# Fitting a nanobody to a Paenibacillus nucleotidyltransferase domain-containing protein

The nanobody covered a mixed surface on its target, a nucleotidyltransferase domain-containing protein from Paenibacillus: an acidic patch interspersed with hydrophobic side chains, a loop rich in aromatic residues, and a neighbouring helix. All structures and outcomes described here were computed predictions, and none was measured in an experiment.

Target sequence: MSIEESIIRQLSSHTYFNCEKLFIRGSYAFNLQNQYSDFDILVVSDDFIDLDIVTRKRILLKSLGENVEIKVDAICLSQKEYSYIFKISTDDSLNELKEVSL

Starting nanobody: QVQLVESGGGSVQAGGSLRLSCAASGSTSRIRITGWYRQAPGKQRELVAAILRRGLPTYADFVKGRFTISRDNAKNTVYLQMNSLKPEDTAVYYCKALARSPYDPTEYYRYWGQGTQVTVSS

In silico complex, binder last:
Amino acid sequence: MSIEESIIRQLSSHTYFNCEKLFIRGSYAFNLQNQYSDFDILVVSDDFIDLDIVTRKRILLKSLGENVEIKVDAICLSQKEYSYIFKISTDDSLNELKEVSL
Amino acid sequence: QVQLVESGGGSVQAGGSLRLSCAASGSTSRIRITGWYRQAPGKQRELVAAILRRGLPTYADFVKGRFTISRDNAKNTVYLQMNSLKPEDTAVYYCKALARSPYDPTEYYRYWGQGTQVTVSS
């Protein structure tokens, strides 16, 4: 099972938080990864409202569990935060995100 | 509207325990997150623990397994069990709820209790 498939399965369970959107970023989005690459993701959930970055990442890491073999680098946003960033992004920036169906 | 009432604060010796309660009333069915924050004099208010709507807890790093947040849905009450208390835990503890707006599902109202004092002496 690929790292992408494993993450999708774990986040689709909604056990720890309601994962509303998931994007892959960086090397994995473009099939440029190697054995040392971090798995970069952007995660959207209104469960993150008023939680600081450290707390959001802790919740996400609990959802992924300890059996994820590589380091996951995550940006965790609320829907409003995501909408704002998406609004100010250029079209070229949008090409660097791979949205994953949950 | 949501009203939050904290109770269970007080004075205790280091190493002791206290159990805080946060009773919610009003439109409680829209509560998404309930959490405990604390504020010592001259410090910023900081998260202690939160329990998400699915009942899963999260804790600040300084808790280090000493505190446990729990929820009794039948009583609309959230608890913070505080064990192995230290003098640095001395603060006013506040209960916070985040409730979805009945008028706009993308908006949330924030409700705070009035706070309960916890004092831990050496």

Residues were numbered sequentially along each chain, without an antibody numbering scheme. The target's acidic patch centred on Asp46, Asp47 and Asp50, its aromatic loop ran from His14 to Asn18, and its helix presented Thr55, Arg58 and Ile59. Each trial made substitutions in the baseline, the best nanobody up to that point, and was compared with it.

## The acidic patch and the aromatic loop

Trial 1 changed isoleucine 33 to arginine in CDR1, along with leucine 56 to glycine and proline 57 to glutamate in CDR2. Predicted affinity was much higher, and the variant became the baseline. Ile33 had only grazed target Asp47 and Ile49, whereas Arg33 hydrogen-bonded to their backbones and lay against target Leu51.

In CDR2, the packing of Leu56 against target Thr15 and Tyr16 gave way to hydrogen bonds from the backbones of Gly56 and Glu57 to Tyr16. Adding glycine and removing proline may have freed the chain to make them. Binder Arg54 gained a hydrogen bond to target Asn18 but left His14, and binder Arg32 lost its salt bridge to target Asp47. No single substitution could be credited.

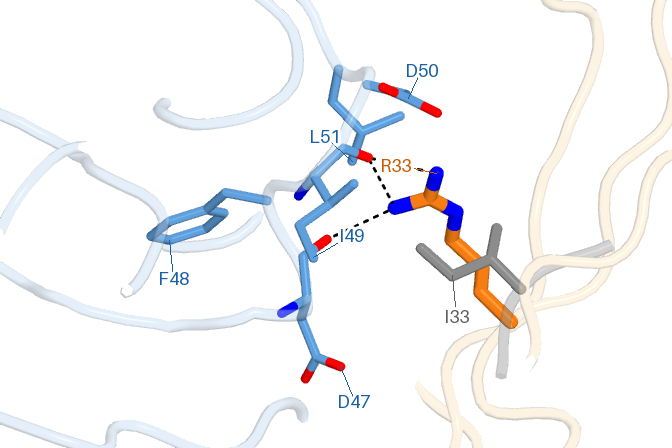
Isoleucine 33 to arginine, with the old side chain in gray, the new one in orange and target residues Asp47 to Leu51 in blue. Throughout, dashed lines are the polar contacts of just the one model drawn; the discussion ignores those that don't recur across predictions.

Trial 2 changed tyrosine 108 to arginine in CDR3, and predicted affinity was much lower. Tyr108 had hydrogen-bonded to target Asp46 and rested against both Asp46 and Ile49. With arginine, the nanobody could not be placed reliably. A positive charge might seem suited to an acidic patch, but it apparently could not replace a flat ring with a polar tip.

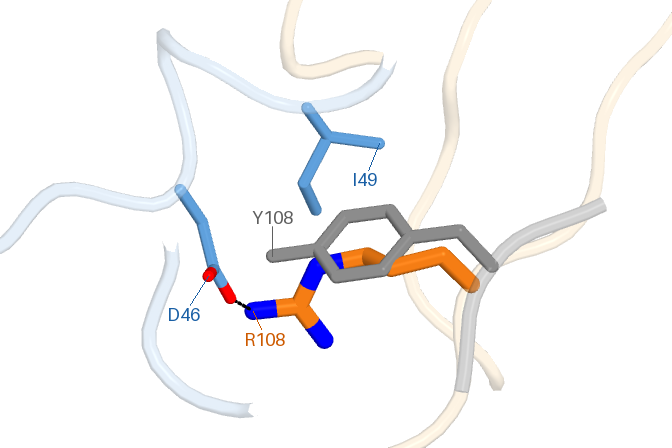
Tyrosine 108 to arginine, beside target Asp46 and Ile49.

Trial 3 combined arginine 33 to isoleucine with arginine 53 to lysine and arginine 54 to proline, both in CDR2. The result was a far lower predicted affinity, with no dependable binding arrangement. The substitutions removed the Arg33 side chain that had bonded to the target backbone and the Arg54 side chain that had bonded to target Asn18. Either loss seemed a likelier cause than that of Arg53, which had only brushed target Asn18 and Asp47.

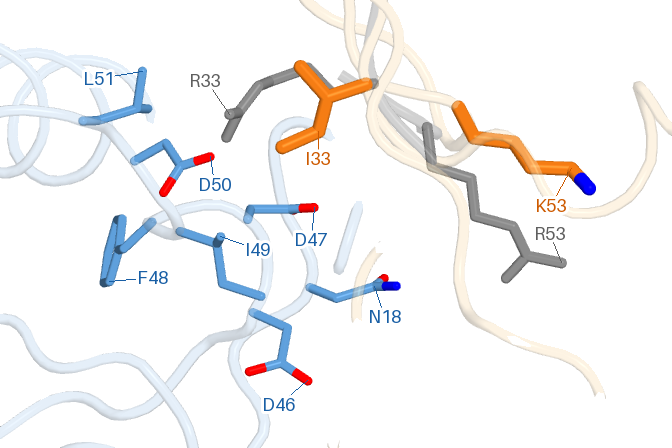
Arginine 33 to isoleucine and arginine 53 to lysine, laid onto the baseline's pose near target Asn18 and Asp46 to Leu51.

In trial 4, arginine 33 to tyrosine came with leucine 52 to histidine and arginine 54 to leucine in CDR2. Predicted affinity fell sharply, and the nanobody sat differently on the target. Leu52 had nestled against target Phe17, Asp47 and Ile59, while His52 met His14, Phe17 and Asn18 and hydrogen-bonded to Asp47 and the Asn18 backbone. Tyr33 moved over to target Thr15, and Leu54 lay against target Asn18, Asp46 and Asp47. These new contacts evidently did not make up for the old arrangement.

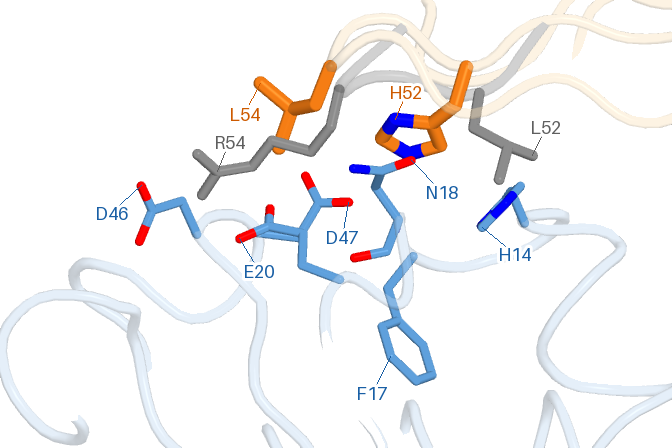
Leucine 52 to histidine and arginine 54 to leucine, with the old binder laid onto the new pose near target His14, Phe17, Asn18, Asp46 and Asp47.

Trial 5 paired leucine 52 to arginine with glycine 56 to methionine, giving much lower predicted affinity and an uncertain placement. Arginine put a charge where Leu52 had touched the target's hydrophobic Phe17 and Ile59. Methionine added bulk where the Gly56 backbone had bonded to that of target Tyr16. Either could have disturbed the fit of CDR2.

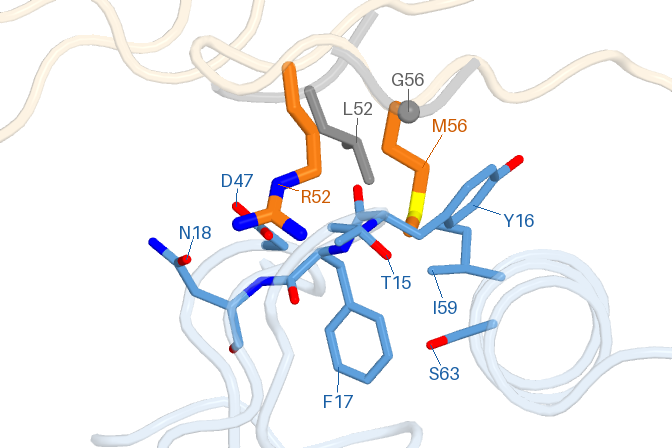
Leucine 52 to arginine and glycine 56 to methionine, laid onto the baseline's pose near target Tyr16, Phe17, Asp47 and Ile59.

Trial 6 changed arginine 54 to leucine and threonine 58 to glutamine in CDR2. Predicted affinity came out far lower, and no trustworthy complex emerged. A leucine side chain could not reproduce the hydrogen bond from Arg54 to target Asn18, and glutamine was longer than the threonine that had fitted against target Ile59. The trial did not separate these effects.

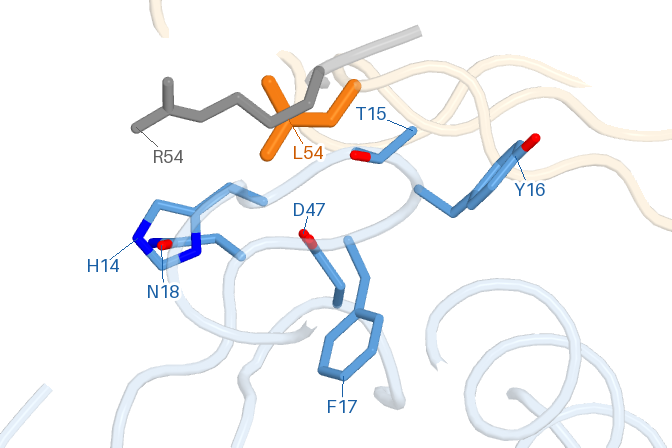
Arginine 54 to leucine, beside target His14 to Asn18 and Asp47.

## The CDR1 edge and the helix

Trial 7 changed arginine 30 to asparagine in CDR1. Predicted affinity was higher, and the substitution was carried forward. Neither side chain held a lasting contact with the target. Nearby, however, binder Arg32 gained salt bridges to target Glu20 and Asp47 and packing against Asp46, while binder Arg54 lost its hydrogen bond to target Asn18. The benefit may therefore have been indirect, through the way CDR1 presented Arg32.

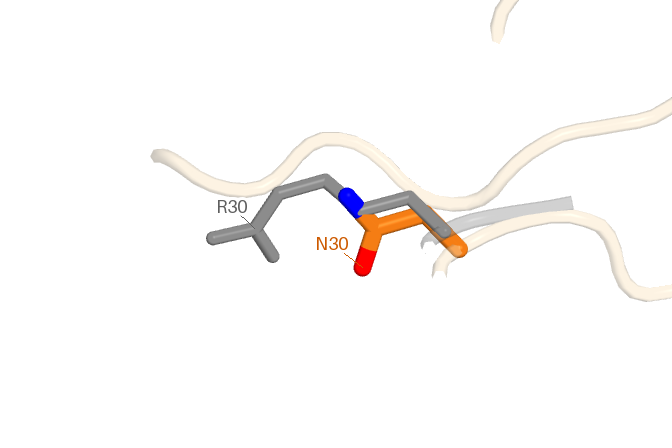
Arginine 30 to asparagine, with no target residue close enough to be drawn.

Trial 8 brought together leucine 52 to tryptophan, threonine 58 to proline and, in CDR3, arginine 110 to alanine. Predicted affinity dropped steeply, leaving the binding mode unresolved. Tryptophan may have been too large for the space Leu52 filled, and proline may have distorted the chain where Thr58 met target Thr55 and Ile59. Alanine also lacked the charge with which Arg110 had paired with target Asp50.

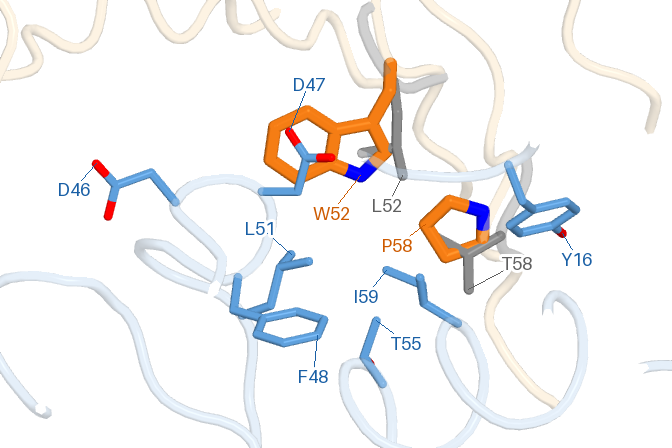
Leucine 52 to tryptophan and threonine 58 to proline, laid onto the baseline's pose near target Tyr16, Asp47, Thr55 and Ile59.

Trial 9 changed threonine 58 to glutamine alone, and predicted affinity was much lower. Gln58 still touched target Thr55 but no longer Ile59, and the backbone of binder Glu57 lost its hydrogen bond to target Tyr16. The short, branched threonine probably fitted the helix while keeping its neighbour aligned with the aromatic loop.

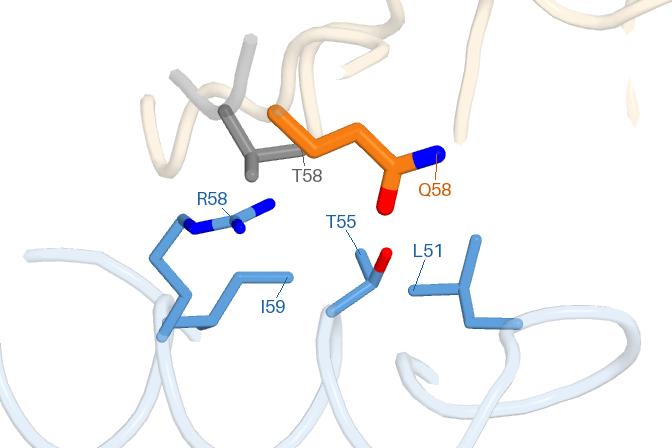
Threonine 58 to glutamine, beside target Leu51, Thr55, Arg58 and Ile59.

In trial 10, arginine 32 to histidine, leucine 52 to phenylalanine and tyrosine 59 to methionine together lowered predicted affinity. In CDR1, His32 touched target Asp46 and hydrogen-bonded to Asp47, but lacked the salt bridges that Arg32 had made to Glu20 and Asp47, as expected of a mostly neutral side chain. In CDR2, Phe52 kept target Asp47 and Ile59, but both it and binder Arg54 lost their packing with target Phe17. Met59 scarcely reached target Arg58, to which the Tyr59 backbone had hydrogen-bonded.

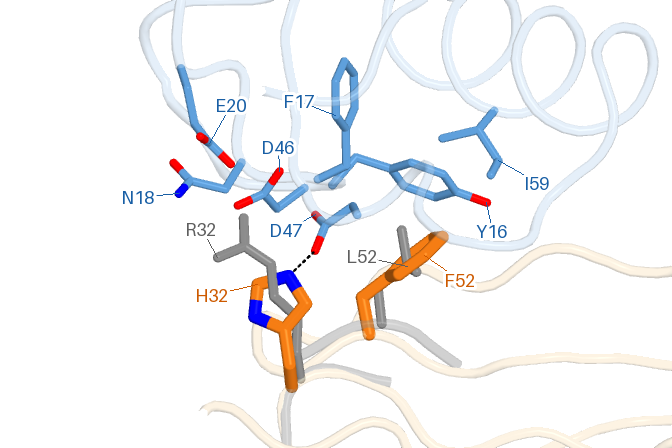
Arginine 32 to histidine and leucine 52 to phenylalanine, near target Phe17, Glu20, Asp46, Asp47 and Ile59.

## Around target Ile49

Trial 11 combined arginine 33 to valine, glutamate 57 to valine and tyrosine 108 to lysine. This set gave far lower predicted affinity and no settled position on the target. Val33 could not offer the side-chain hydrogen bonds that arginine had made to target Asp47 and Ile49, and Lys108 had no ring to lay against Ile49. Glu57 had bonded to target Tyr16 through its backbone, so the effect of valine there was harder to infer.

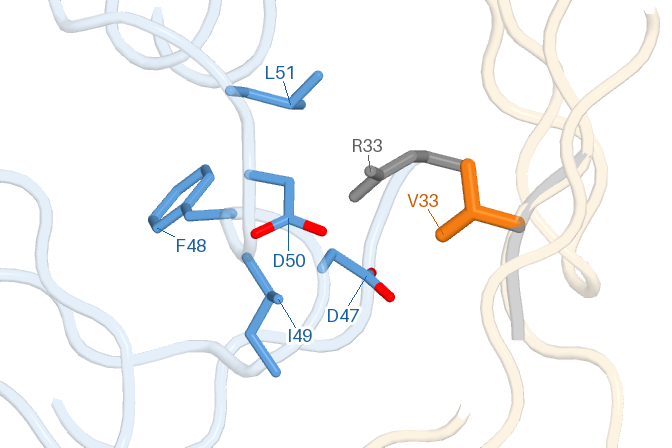
Arginine 33 to valine, laid onto the baseline's pose beside target Asp47 to Leu51.

Trial 12 changed leucine 98 to glycine in CDR3. Predicted affinity was much lower, and the complex could not be modelled with confidence. Leu98 had leaned on target Ile49. Glycine removed that hydrophobic side chain and may also have loosened the base of CDR3, which suggested that a modest-looking contact could belong to an important residue.

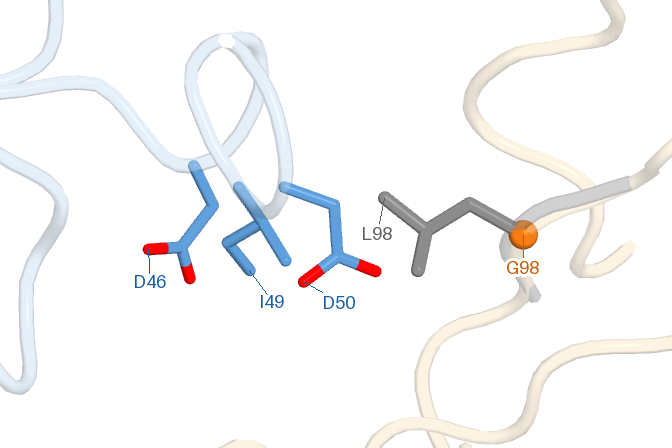
Leucine 98 to glycine, laid onto the baseline's pose near target Asp46, Ile49 and Asp50.

With leucine 52 to threonine and tyrosine 108 to aspartate, trial 13 gave much lower predicted affinity and no reliable orientation. Threonine was probably too short to span target Phe17, Asp47 and Ile59 as leucine had. Aspartate removed the ring that had covered target Ile49 and put a negative charge where target Asp46 would be expected to repel it.

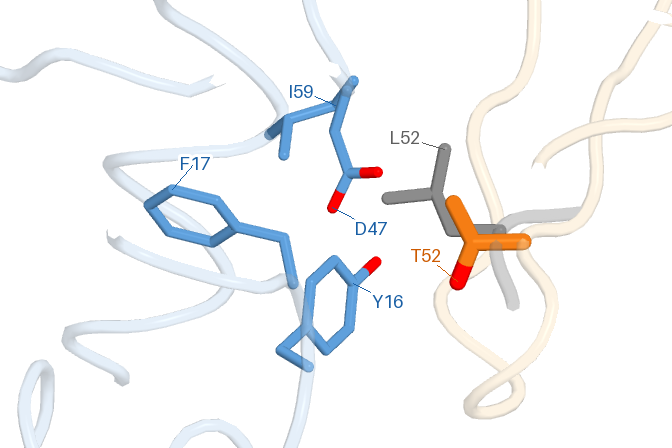
Leucine 52 to threonine, laid onto the baseline's pose near target Tyr16, Phe17, Asp47 and Ile59.

## Charged side chains of CDR2 and CDR3

Trial 14 changed arginine 53 to lysine and arginine 54 to lysine. Predicted affinity was higher, and both entered the baseline. Position 53 had no persistent target contact before or after, and Lys54 lay against target His14, Phe17 and Asn18 just as Arg54 had. Lysine preserved the positive charge and a long aliphatic stem, but the contacts did not explain the gain.

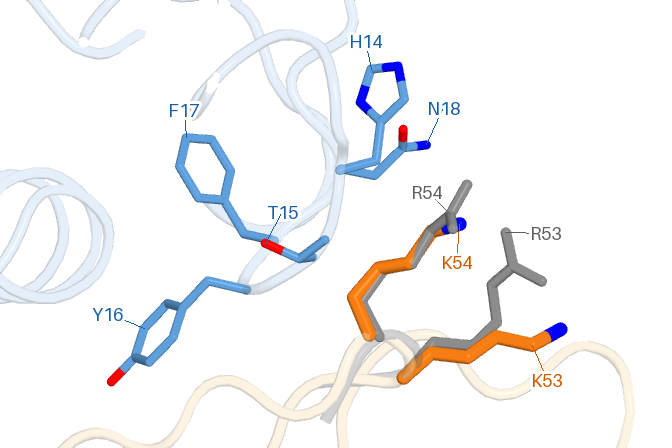
Arginine 53 to lysine and arginine 54 to lysine, beside target His14 to Asn18.

Trial 15 paired glutamate 57 to aspartate with arginine 110 to lysine, and predicted affinity was far lower. Lys110 kept the salt bridge to target Asp50 and also pressed against it. Asp57 formed a salt bridge to target Lys62, but the backbone hydrogen bond to target Tyr16 disappeared, and binder Leu52 parted from target Ile59. The new charge pair may have drawn CDR2 out of place, although neither substitution was tested alone.

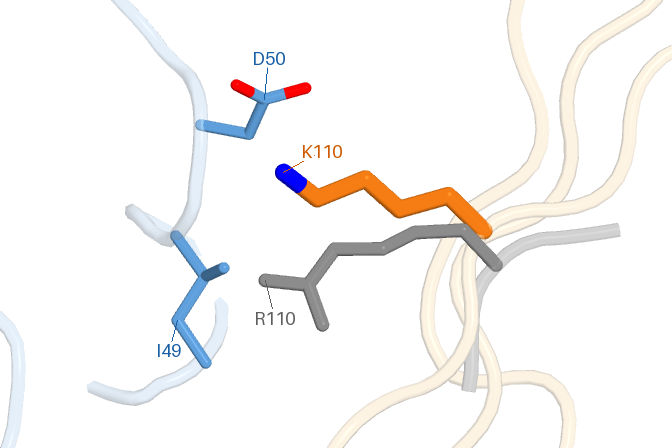
Arginine 110 to lysine, beside target Ile49 and Asp50.

Trial 16 changed glutamate 107 to aspartate and tyrosine 108 to lysine in CDR3. A much lower predicted affinity followed, with the nanobody's position left in doubt. The shorter aspartate may have struggled to reach target Lys80, the salt-bridge partner of Glu107. Lysine, like arginine before it, gave up the ring that had rested on target Asp46 and Ile49.

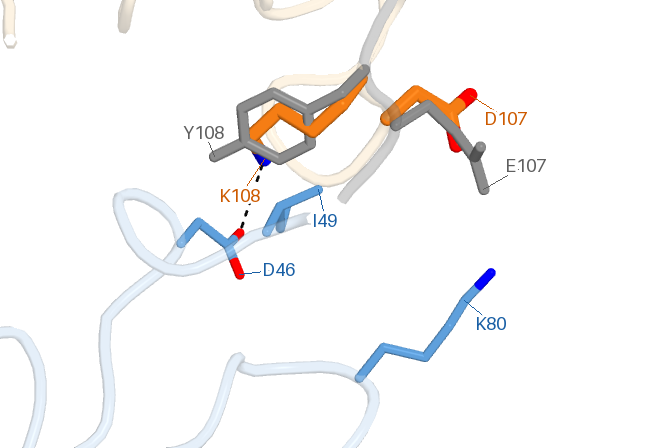
Glutamate 107 to aspartate and tyrosine 108 to lysine, near target Asp46, Ile49 and Lys80.

## The whole interface

The best design came from trial 14 and differed from the start by Asn30, Arg33, Lys53, Lys54, Gly56 and Glu57. Its predicted affinity was much higher than that of the starting nanobody, and its interface was modelled with moderate confidence.

Final nanobody: QVQLVESGGGSVQAGGSLRLSCAASGSTSNIRRTGWYRQAPGKQRELVAAILKKGGETYADFVKGRFTISRDNAKNTVYLQMNSLKPEDTAVYYCKALARSPYDPTEYYRYWGQGTQVTVSS

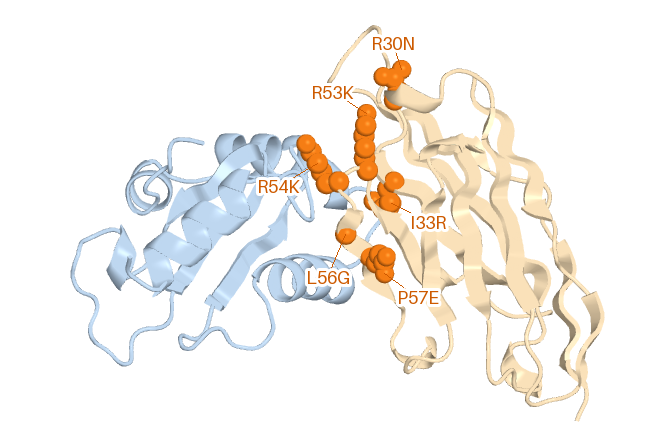
The final complex, with the target in pale blue, the binder in pale orange and the side chains that differ from the start as orange spheres.

At the acidic patch, the predictions favored well-placed positive side chains: binder Arg32 facing target Glu20 and Asp47, binder Arg33 reaching the backbone of target Asp47 and Ile49, and binder Lys96 and Arg110 facing target Asp50. They also favored covering target Ile49 with the binder's aliphatic Leu98 and aromatic Tyr108. The binder's acidic Asp61 and Glu107 paired with target Arg58 and Lys80, respectively, though neither was tested alone.

Along the aromatic loop and helix, the predictions favored a closely fitted CDR2, with a medium-sized hydrophobic Leu52, a long basic residue at 54, a compact Thr58, and the backbones of Gly56 and Glu57 bonded to target Tyr16. They disfavored trading the ring at binder position 108 for a charge, stripping the side chain from 98 and lengthening 58 to glutamine. Every variant that replaced Leu52 or Arg33 also fared worse, always alongside other substitutions. Even changes that preserved charge were disfavored when the backbone bonding and packing around them were lost.